The problem at this site is one of mixed chemistry. The target is the bacterial 3'-5' exoribonuclease YhaM, an enzyme that trims RNA from its 3' end, or possibly one domain of it. The surface in question is mostly helical, with a greasy stripe of leucine, valine, methionine and phenylalanine. Acidic residues crowd one side of that stripe, while lysines and arginines sit in other parts of the site, some of them on loops beside exposed aromatic rings. A binder has to bury oily side chains along the stripe and still give the charged and polar groups around it suitable partners.

Target sequence: MIAYSDEGRLVGHLVIGVEMLDGKIASIENFPERLALDLRHIILSHHGEFEYGSPKRPKTMEALVVHFMDDLDAKLNAFQSIVAADAANTDTEWTAYNRFFERYLYKRKKGETAG

The binder is a 78-residue minibinder with three helices.

Starting binder: MITSDEPDEALSDIIDEAQEIFREARRSGDLSAMFKALRSVHRKFSDLLARTDDPGDRSDLRFLIALVEEYRLAAESV

Predicted complex (target, then binder):
């Protein structure tokens, strides 16, 4: 049985993650609002079960492992791009933003079953 | 096993190492290997956080720790 407190803890951790992301975004001048919403969505929805009307869990443990590790890898790539843009200052922020967004869209298309 | 003393390089190196650990677990397809990877990476980030004074770096590491914890909790609920 999955207790409600487990979901509450998960949601609590996700909210903390969003607050940390918002702090980073606030330090980047003129960060596009739409991207900020998209990044928040990525953080909140990323082990697969929160964002779709599809089956809640992968069909096998092997598929779960592949899904979780791919999602984590994508998020770590995205995070490095944000950190690199922050360290490199203003002009490279736009390049890092575009690369992160394109990587996320690619992973989502691969993870989505075209239906 | 971070060899760099510079904060930016240490953070980048530990993220690269974490990705390698996760990719190995992915190749195995083994649930036990995934949990070991999640725990190992969590410890690596926590150890670096314990050695980090810069507020920005601490904030980054807290985010990374929370991210890994999110996946551990989700995996435990399966």
């Amino acid at each position: 049985m999955i207790a409600y407190s487990d979901e509450g803890r998960l949601v609590g951790h996700l909210v903390i993650g969003v607050e940390m992301l918002d702090g980073k975004i606030a330090s980047i001048e003129n960060f596009p609002e739409r991207l900020a919403l998209d990044l928040r969505h990525i953080i909140l929805s990323h082990h697969g079960e929160f964002e779709y009307g599809s089956p809640k869990r992968p069909k096998t443990m092997e598929a779960l492992v592949v899904h979780f590790m791919d999602d984590l890898d994508a998020k770590l790539n995205a995070f490095q791009s944000i950190v690199a843009a922050d360290a490199a200052n203003t002009d490279t922020e736009w390049t890092a933003y575009n690369r992160f967004f394109e990587r996320y869209l690619y992973k989502r298309k691969k993870g989505e079953t075209a239906g | 096993m971070i060899t760099s003393d510079e904060p930016d390089e240490a953070l980048s190196d530990i993220i690269d190492e974490a990705q390698e650990i996760f990719r190995e677990a992915r190749r195995s397809g083994d649930l036990s290997a995934m949990f070991k990877a999640l725990r190992s990476v969590h410890r690596k980030f926590s150890d670096l956080l314990a050695r980090t004074d810069d507020p920005g770096d601490r904030s980054d590491l807290r985010f990374l720790i929370a991210l890994v914890e999110e996946y551990r909790l989700a995996a435990e609920s399966v």

In the starting model, helix 1 of the binder ran along the target's L72, L76 and F79, with R23 and R26 paired to the target's acids D73 and D70. Helix 2 covered V65 and M69, and helix 3 reached from F79 across to F68. Every structure here is a computed model, and every gain, loss or null result is a computational estimate, not a measurement.

Step 1 changed two helix 3 residues of the starting binder, R62I and L67R. R62 had rested on the target's M20, and L67 on L72 and K75. Here's what the pair was predicted to do to this binder: lower its affinity. The model no longer settled on a trustworthy placement, so there are no new contacts to read. One plausible factor is that R67 would have brought a positive charge towards the target's K75. The starting binder remained the running best.

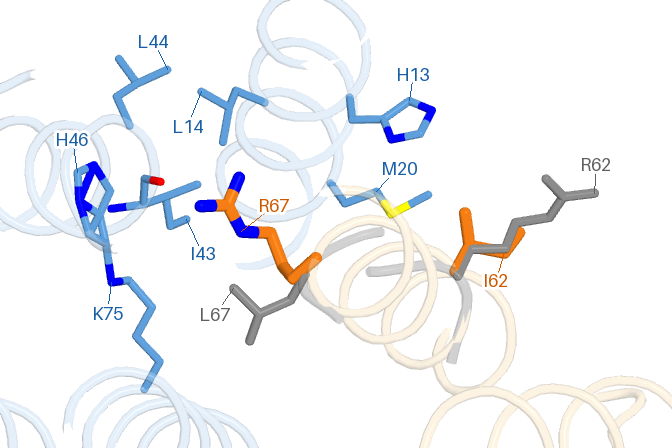
R62I and L67R laid onto the earlier pose, with the old side chains in gray, the new ones in orange and target residues including M20 and K75 in blue. Here and below, any dashes link polar atoms that lie close in one sampled model; only those that persist from model to model count as bonds in the text.

Step 2 again began from the starting binder, with D60N and A75L, both on helix 3. D60 had formed a salt bridge with the target's K24 and touched F79; A75 had lain against F68. The short version for the pair: likely better binding. The binder shifted on the target, and N60 now touched F79 and Y106, with its side chain hydrogen-bonded to the backbone of Y106. L75 only grazed L64 and F68. Perhaps a neutral amide suited this spot beside an aromatic ring better than a full charge, though the two mutations were not separated. This became the running best.

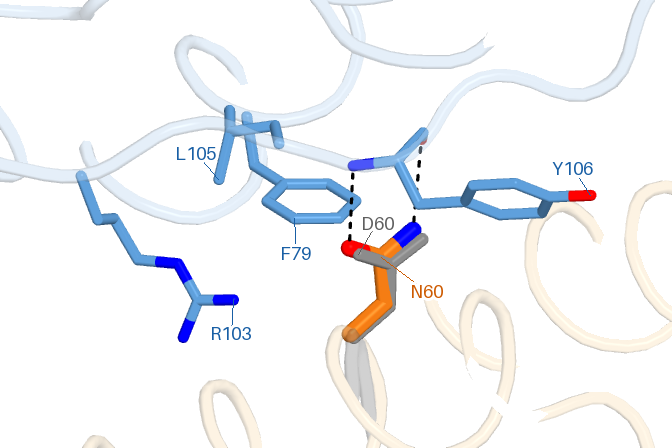
D60N, with the old binder laid onto the new pose, near the target's F79, R103, L105 and Y106.

Step 3 combined Q19R on helix 1 with E70A, Y71H and L75A on helix 3. Q19 had hydrogen-bonded to the target's D73 and touched L76; E70 had met P32; Y71 had reached L35, F68, D71, L72 and K75; L75 had made only light contact. The model said the four together strengthened the interface with the target. R19 formed a salt bridge with D73 and a hydrogen bond to N77, A70 sat against F31, H71 kept its hydrogen bond to D71, and A75 touched V65 and F68. The likeliest contributor is the positive charge facing D73, but nothing here isolates it. All four mutations were carried forward.

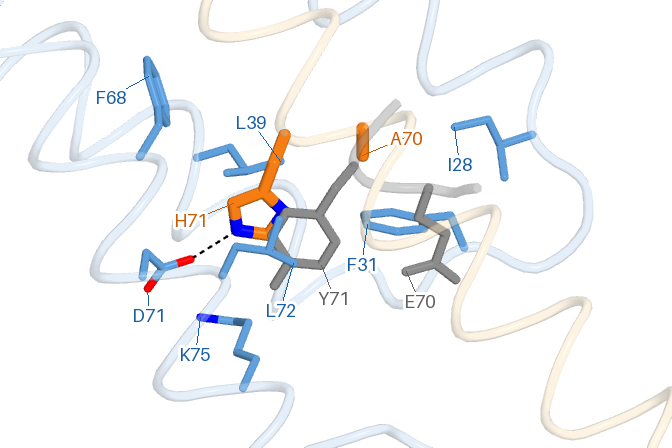
E70A and Y71H beside target residues including F31, L39, D71 and L72.

Step 4 tried R19E, L31I, D57M and H71K on the running best. R19 and H71 had the contacts just described, L31 on helix 2 lay against the target's E62 and V65, and D57 touched Y106 and bridged to R108. Here's what the set was predicted to do to this binder: lower its affinity by a wide margin. No reliable placement emerged. E19 would have set a negative charge against the target's D73, a likely part of the trouble, though any of the four could have contributed. The running best stood.

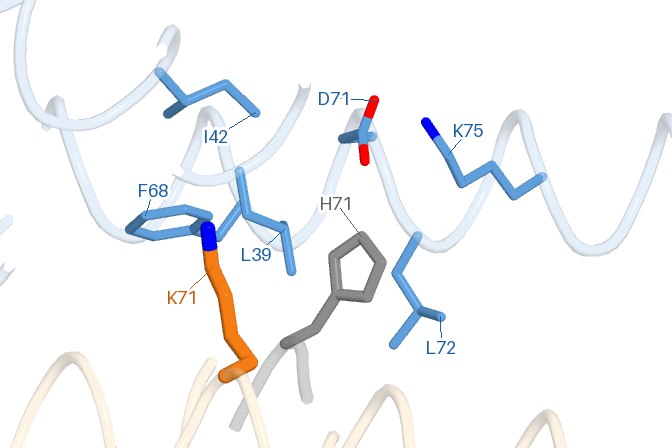
H71K laid onto the earlier pose, near the target's L39, D71, L72 and K75.

Step 5 paired D16S with R19L, both on helix 1. D16 had merely brushed the target's Q80, while R19 held D73 and N77. The short version for this pair: likely no change. S16 brushed Q80 as before, and L19 still lay against D73, L76 and N77 without the polar bonds. The binder's R26 picked up a salt bridge with D73, which may have offset the lost charge at position 19. The running best was kept.

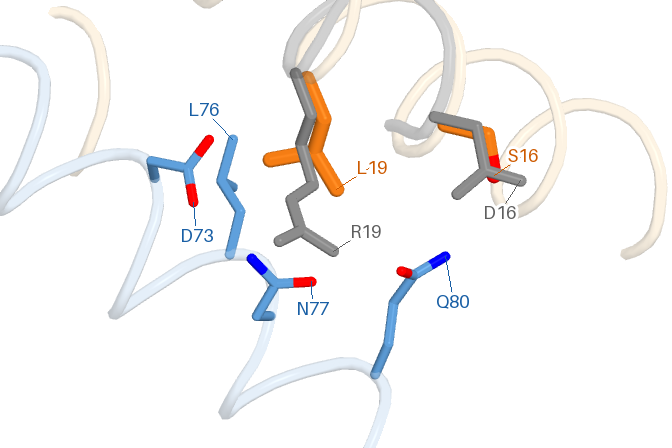
D16S and R19L near the target's D73, L76, N77 and Q80.

Step 6 introduced A66S and A70R on helix 3. A66 had lightly touched the target's I28 and F31, and A70 had sat on F31. The model said the pair weakened the interface with the target. S66 lost its contact and R70 moved onto P32, while the neighbouring F63 let go of P32 and L35. A long charged side chain probably fits poorly among these oily residues. The running best was unchanged.

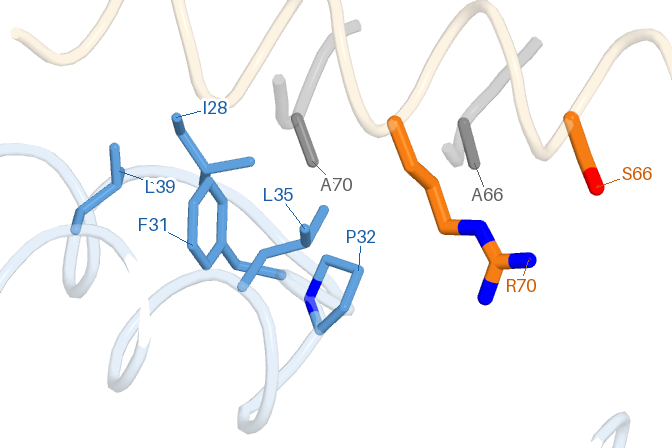
A66S and A70R around the target's I28, F31, P32, L35 and L39.

Step 7 tested V68T and A70F, also on helix 3. V68 had lain on the target's L72, and A70 on F31. Here's what the two were predicted to do to this binder: lower its affinity. T68 still met L72, and F70 touched far more than alanine had: L21, K24, I25, I28, F31 and L39. More contact did not mean a better prediction, and the contacts don't say why; the bulk of the ring may have carried a cost. The running best stayed in place.

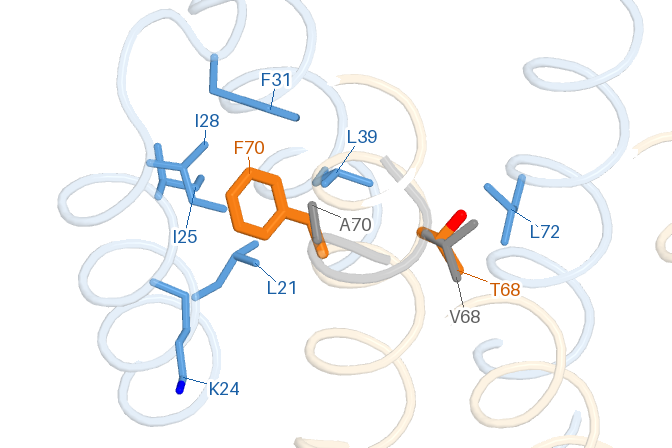
V68T and A70F near target residues including I28, F31, L39 and L72.

Step 8 joined D8E on helix 1 to A66Q on helix 3. D8 had rested against the target's R108, and A66 had grazed I28 and F31. The short version for the two: likely no change. E8 formed a salt bridge with R108, and the side chain of Q66 hydrogen-bonded to the backbone of E29. Meanwhile the binder's D57 lost its own bridge to R108, so one charge pair may simply have replaced another. The running best was retained.

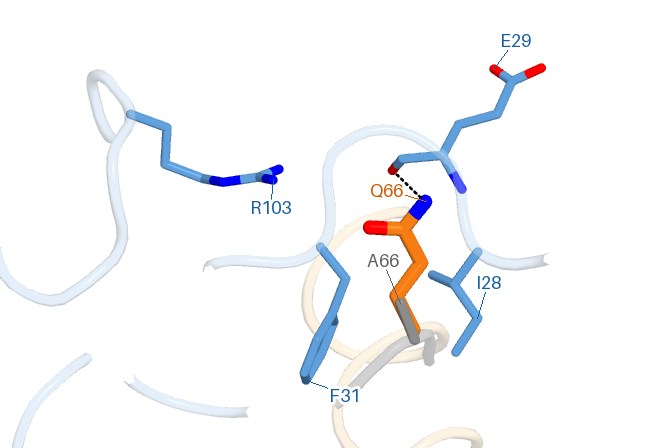
A66Q near the target's I28, E29, F31 and R103.

Step 9 made L31A and F45E, both on helix 2. L31 had covered the target's E62 and V65, and F45 had touched L76. The model said the pair left the interface with the target essentially intact. A31 kept only E62, and E45 had no lasting contact. Contact between the binder's I15 and the target's L76 appeared, which may have compensated in part. The running best did not change.

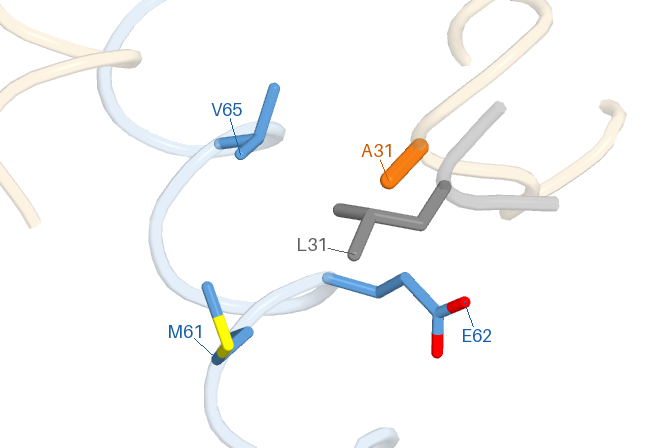
L31A beside the target's M61, E62 and V65.

Step 10 combined S4R, F22L, N60A and R62E. F22 on helix 1 had filled the space by the target's M69, L72 and L76, and N60 had held F79 and Y106; S4 and R62 had touched nothing consistently. Here's what the four were predicted to do to this binder: lower its affinity. L22 lost L76, A60 lost Y106, and R4 and E62 gained nothing. Smaller side chains at 22 and 60 left less to bury or bond, the simplest reading. The running best held.

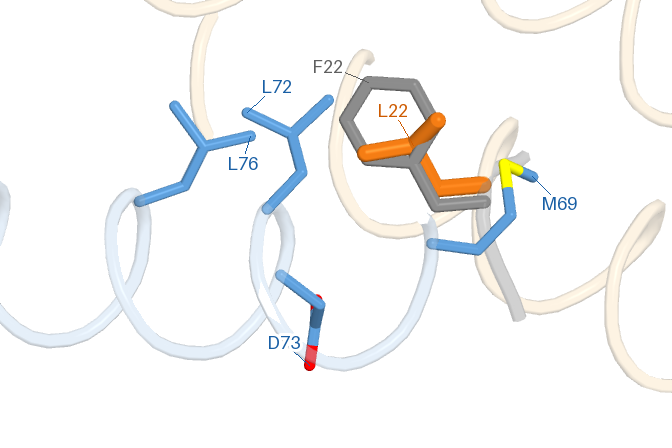
F22L near the target's M69, L72, D73 and L76.

Step 11 placed A66V and A70P on helix 3. A66 had skimmed the target's I28 and F31, and A70 had lain on F31. The short version for this pair: likely much worse binding. Both new residues still met F31, and P70 also reached L39. Since proline disrupts helices, A70P probably disturbed the helix itself, though A66V came with it. The running best was left alone.

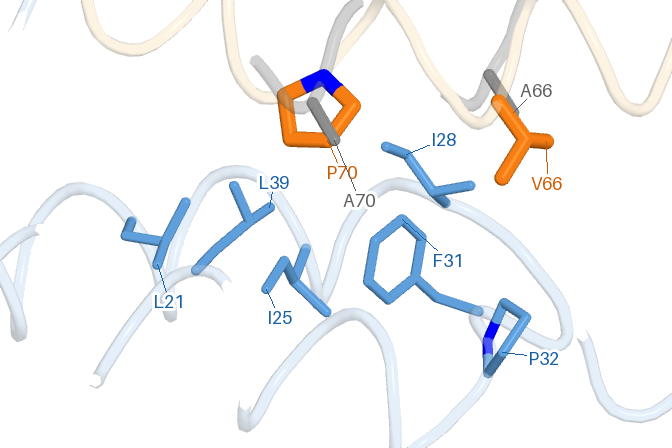
A66V and A70P near target residues including I28, F31 and L39.

Step 12 tried N60E and L67A. N60 had touched the target's F79 and Y106 and bonded to the latter's backbone; L67 had covered L72 and K75. The model said these two weakened the interface with the target. E60 kept F79 but lost Y106, and A67 only skimmed L35 and L72. Losing the amide's bond and leucine's bulk both fit the result, without showing which mattered more. The running best remained.

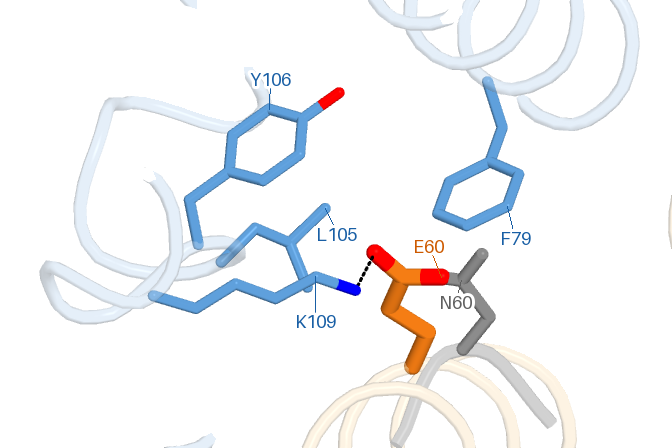
N60E near the target's F79, L105, Y106 and K109.

Step 13 made I15T on helix 1 and L67F on helix 3. I15 had rested on the target's F79 and Q80, and L67 on L72 and K75. Here's what the pair was predicted to do to this binder: lower its affinity. The binder moved on the target; T15 met L76 and Q80 but not F79, while F67 added L39 to its old contacts. Threonine is less oily than isoleucine, which may have hurt beside F79. The running best was untouched.

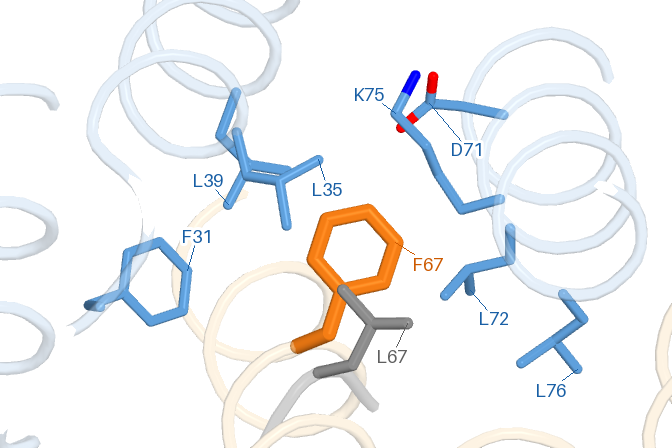
L67F among target residues including L39, L72, K75 and L76.

Step 14 paired D30R, in the loop between helices 1 and 2, with N60D. D30 had barely met the target's E62, and N60 had its contacts with F79 and Y106. The short version for these mutations: likely worse binding. R30 touched V65 only lightly, and D60 kept F79 but lost Y106. Restoring the acid probably removed a useful neutral partner for Y106's backbone. The running best persisted.

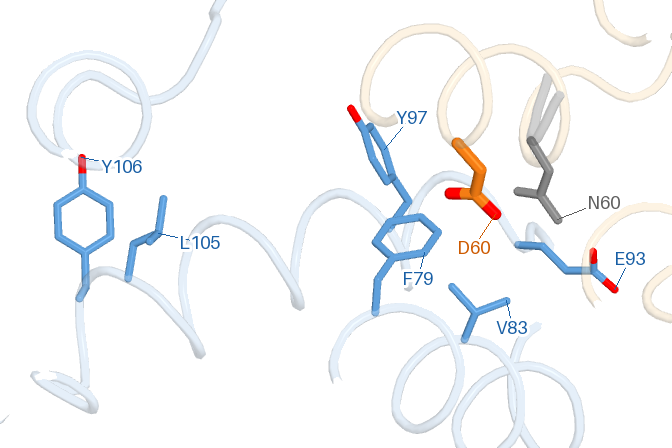
N60D near target residues including F79, L105 and Y106.

Step 15 tested F35I on helix 2 and F63W on helix 3. F35 had lain on the target's V65, and F63 had been wedged among P32, L35, F79, F101 and R103. The model said the pair weakened the interface with the target. I35 lost V65, and W63 lost P32 and L35. Tryptophan's larger ring system may not have fitted the space phenylalanine used. The running best went forward as it was.

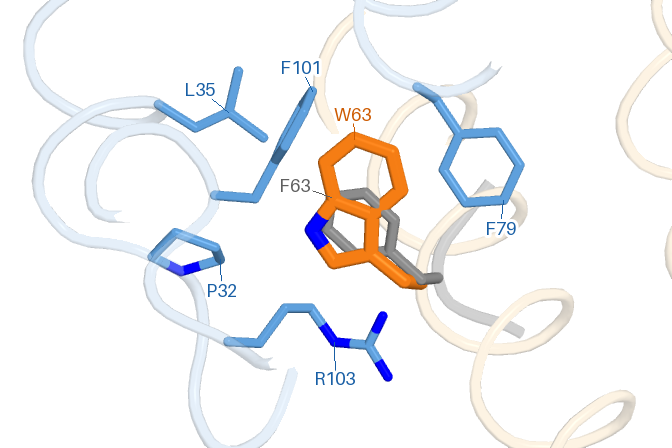
F63W among the target's P32, L35, F79, F101 and R103.

Step 16 changed F63Y and A75F. F63 had the same five target neighbours, and A75 had touched V65 and F68. Here's what the pair was predicted to do to this binder: lower its affinity. Y63 lost only L35, and F75 gained M61 and L64. The contacts alone don't explain the drop, but a polar hydroxyl in an oily setting may have been unwelcome. The running best was kept once more.

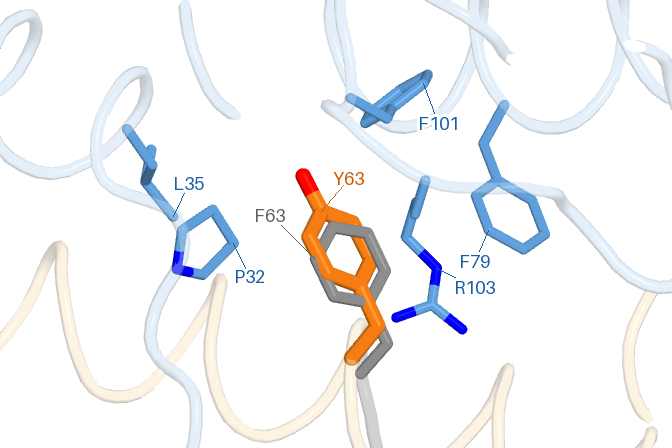
F63Y among the target's P32, L35, F79, F101 and R103.

Step 17 brought together D8R on helix 1 and M34N on helix 2. D8 had lain against the target's R108, and M34 had spread over E62, V65, V66 and M69. The short version for D8R with M34N: likely better binding. R8 still touched R108 and formed a salt bridge with the target's E112, while N34 kept only V65 and M69. The new charge pair is a reasonable explanation; why giving up methionine's contacts did no apparent harm is unclear. Both mutations entered the running best.

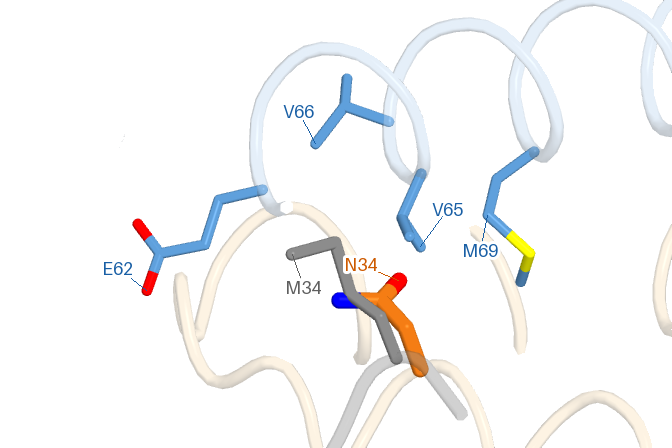
M34N near the target's E62, V65, V66 and M69.

Step 18 made L64R and E69Q on helix 3. L64 had rested on the target's F79, and E69 on I28. The model said the two together weakened the interface with the target severely. The binder could not be placed with any confidence. Trading an oily leucine for a charged arginine is the likelier cause, but the pair was never split. The running best survived.

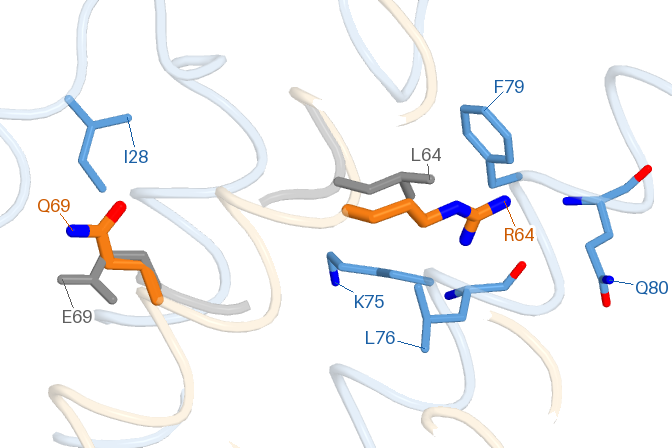
L64R and E69Q laid onto the earlier pose, near target residues including I28, K75 and F79.

Step 19 tried R8L and L64G. R8 had paired with the target's E112 and touched R108, and L64 had lain on F79. Here's what the pair was predicted to do to this binder: lower its affinity. L8 touched V83, K107 and R108 but could not pair with E112, and G64 had no side chain to cover F79. Either loss could account for the drop. The running best stayed the design from step 17.

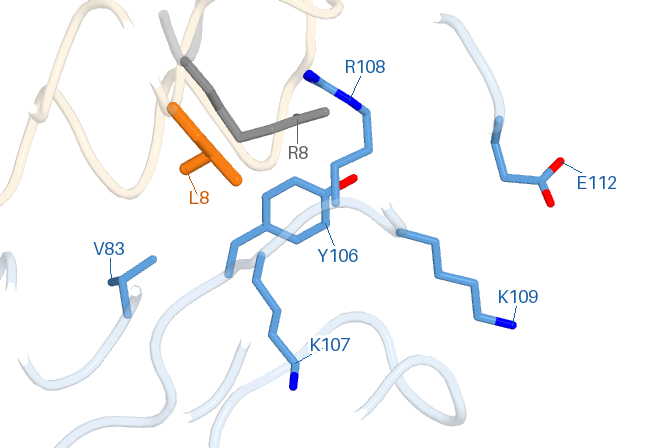
R8L near target residues including V83, K107, R108 and E112.

That design is the overall best, predicted to bind far better than the starting binder. It differs by D8R, Q19R, M34N, D60N, E70A and Y71H.

Final binder: MITSDEPREALSDIIDEAREIFREARRSGDLSANFKALRSVHRKFSDLLARTDDPGDRSNLRFLIALVEAHRLAAESV

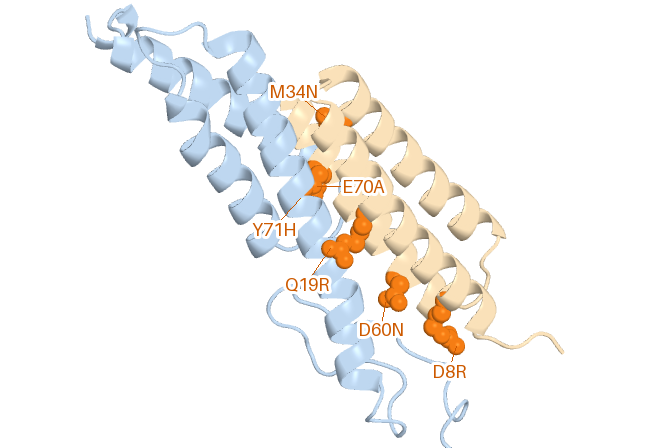
The whole final complex, with the target in pale blue, the binder in pale orange and the side chains that differ from the start as orange spheres.

What this target wants from a binder, as far as the predictions go, is an oily core with well-chosen polar contacts around it. They favor keeping F22 against the target's M69, L72 and L76, I15 against F79, L67 against L72 and K75, and L64 against F79. Position 63 favors phenylalanine: both the larger tryptophan and the more polar tyrosine came with losses. Position 31 looks more forgiving, since alanine there, alongside F45E, cost nothing apparent.

Around that core, the predictions favor asparagine at 60, where alanine, glutamate and aspartate each lost contact with the target's Y106 and ranked lower. Arginine at 8 suits E112. At 19, arginine suits D73, but leucine did about as well; glutamate is the one to avoid. Histidine at 71 keeps a bond to D71, and lysine there appeared only in a set that failed badly. Position 70 favors small alanine over arginine, phenylalanine and especially proline, even though the larger side chains found neighbours to touch.

Most of these mutations were tested in company, so each preference is a lead to test singly, not a settled rule. The broader lesson is that matching charge, size and polarity to the neighbours counted for more in these predictions than adding contacts.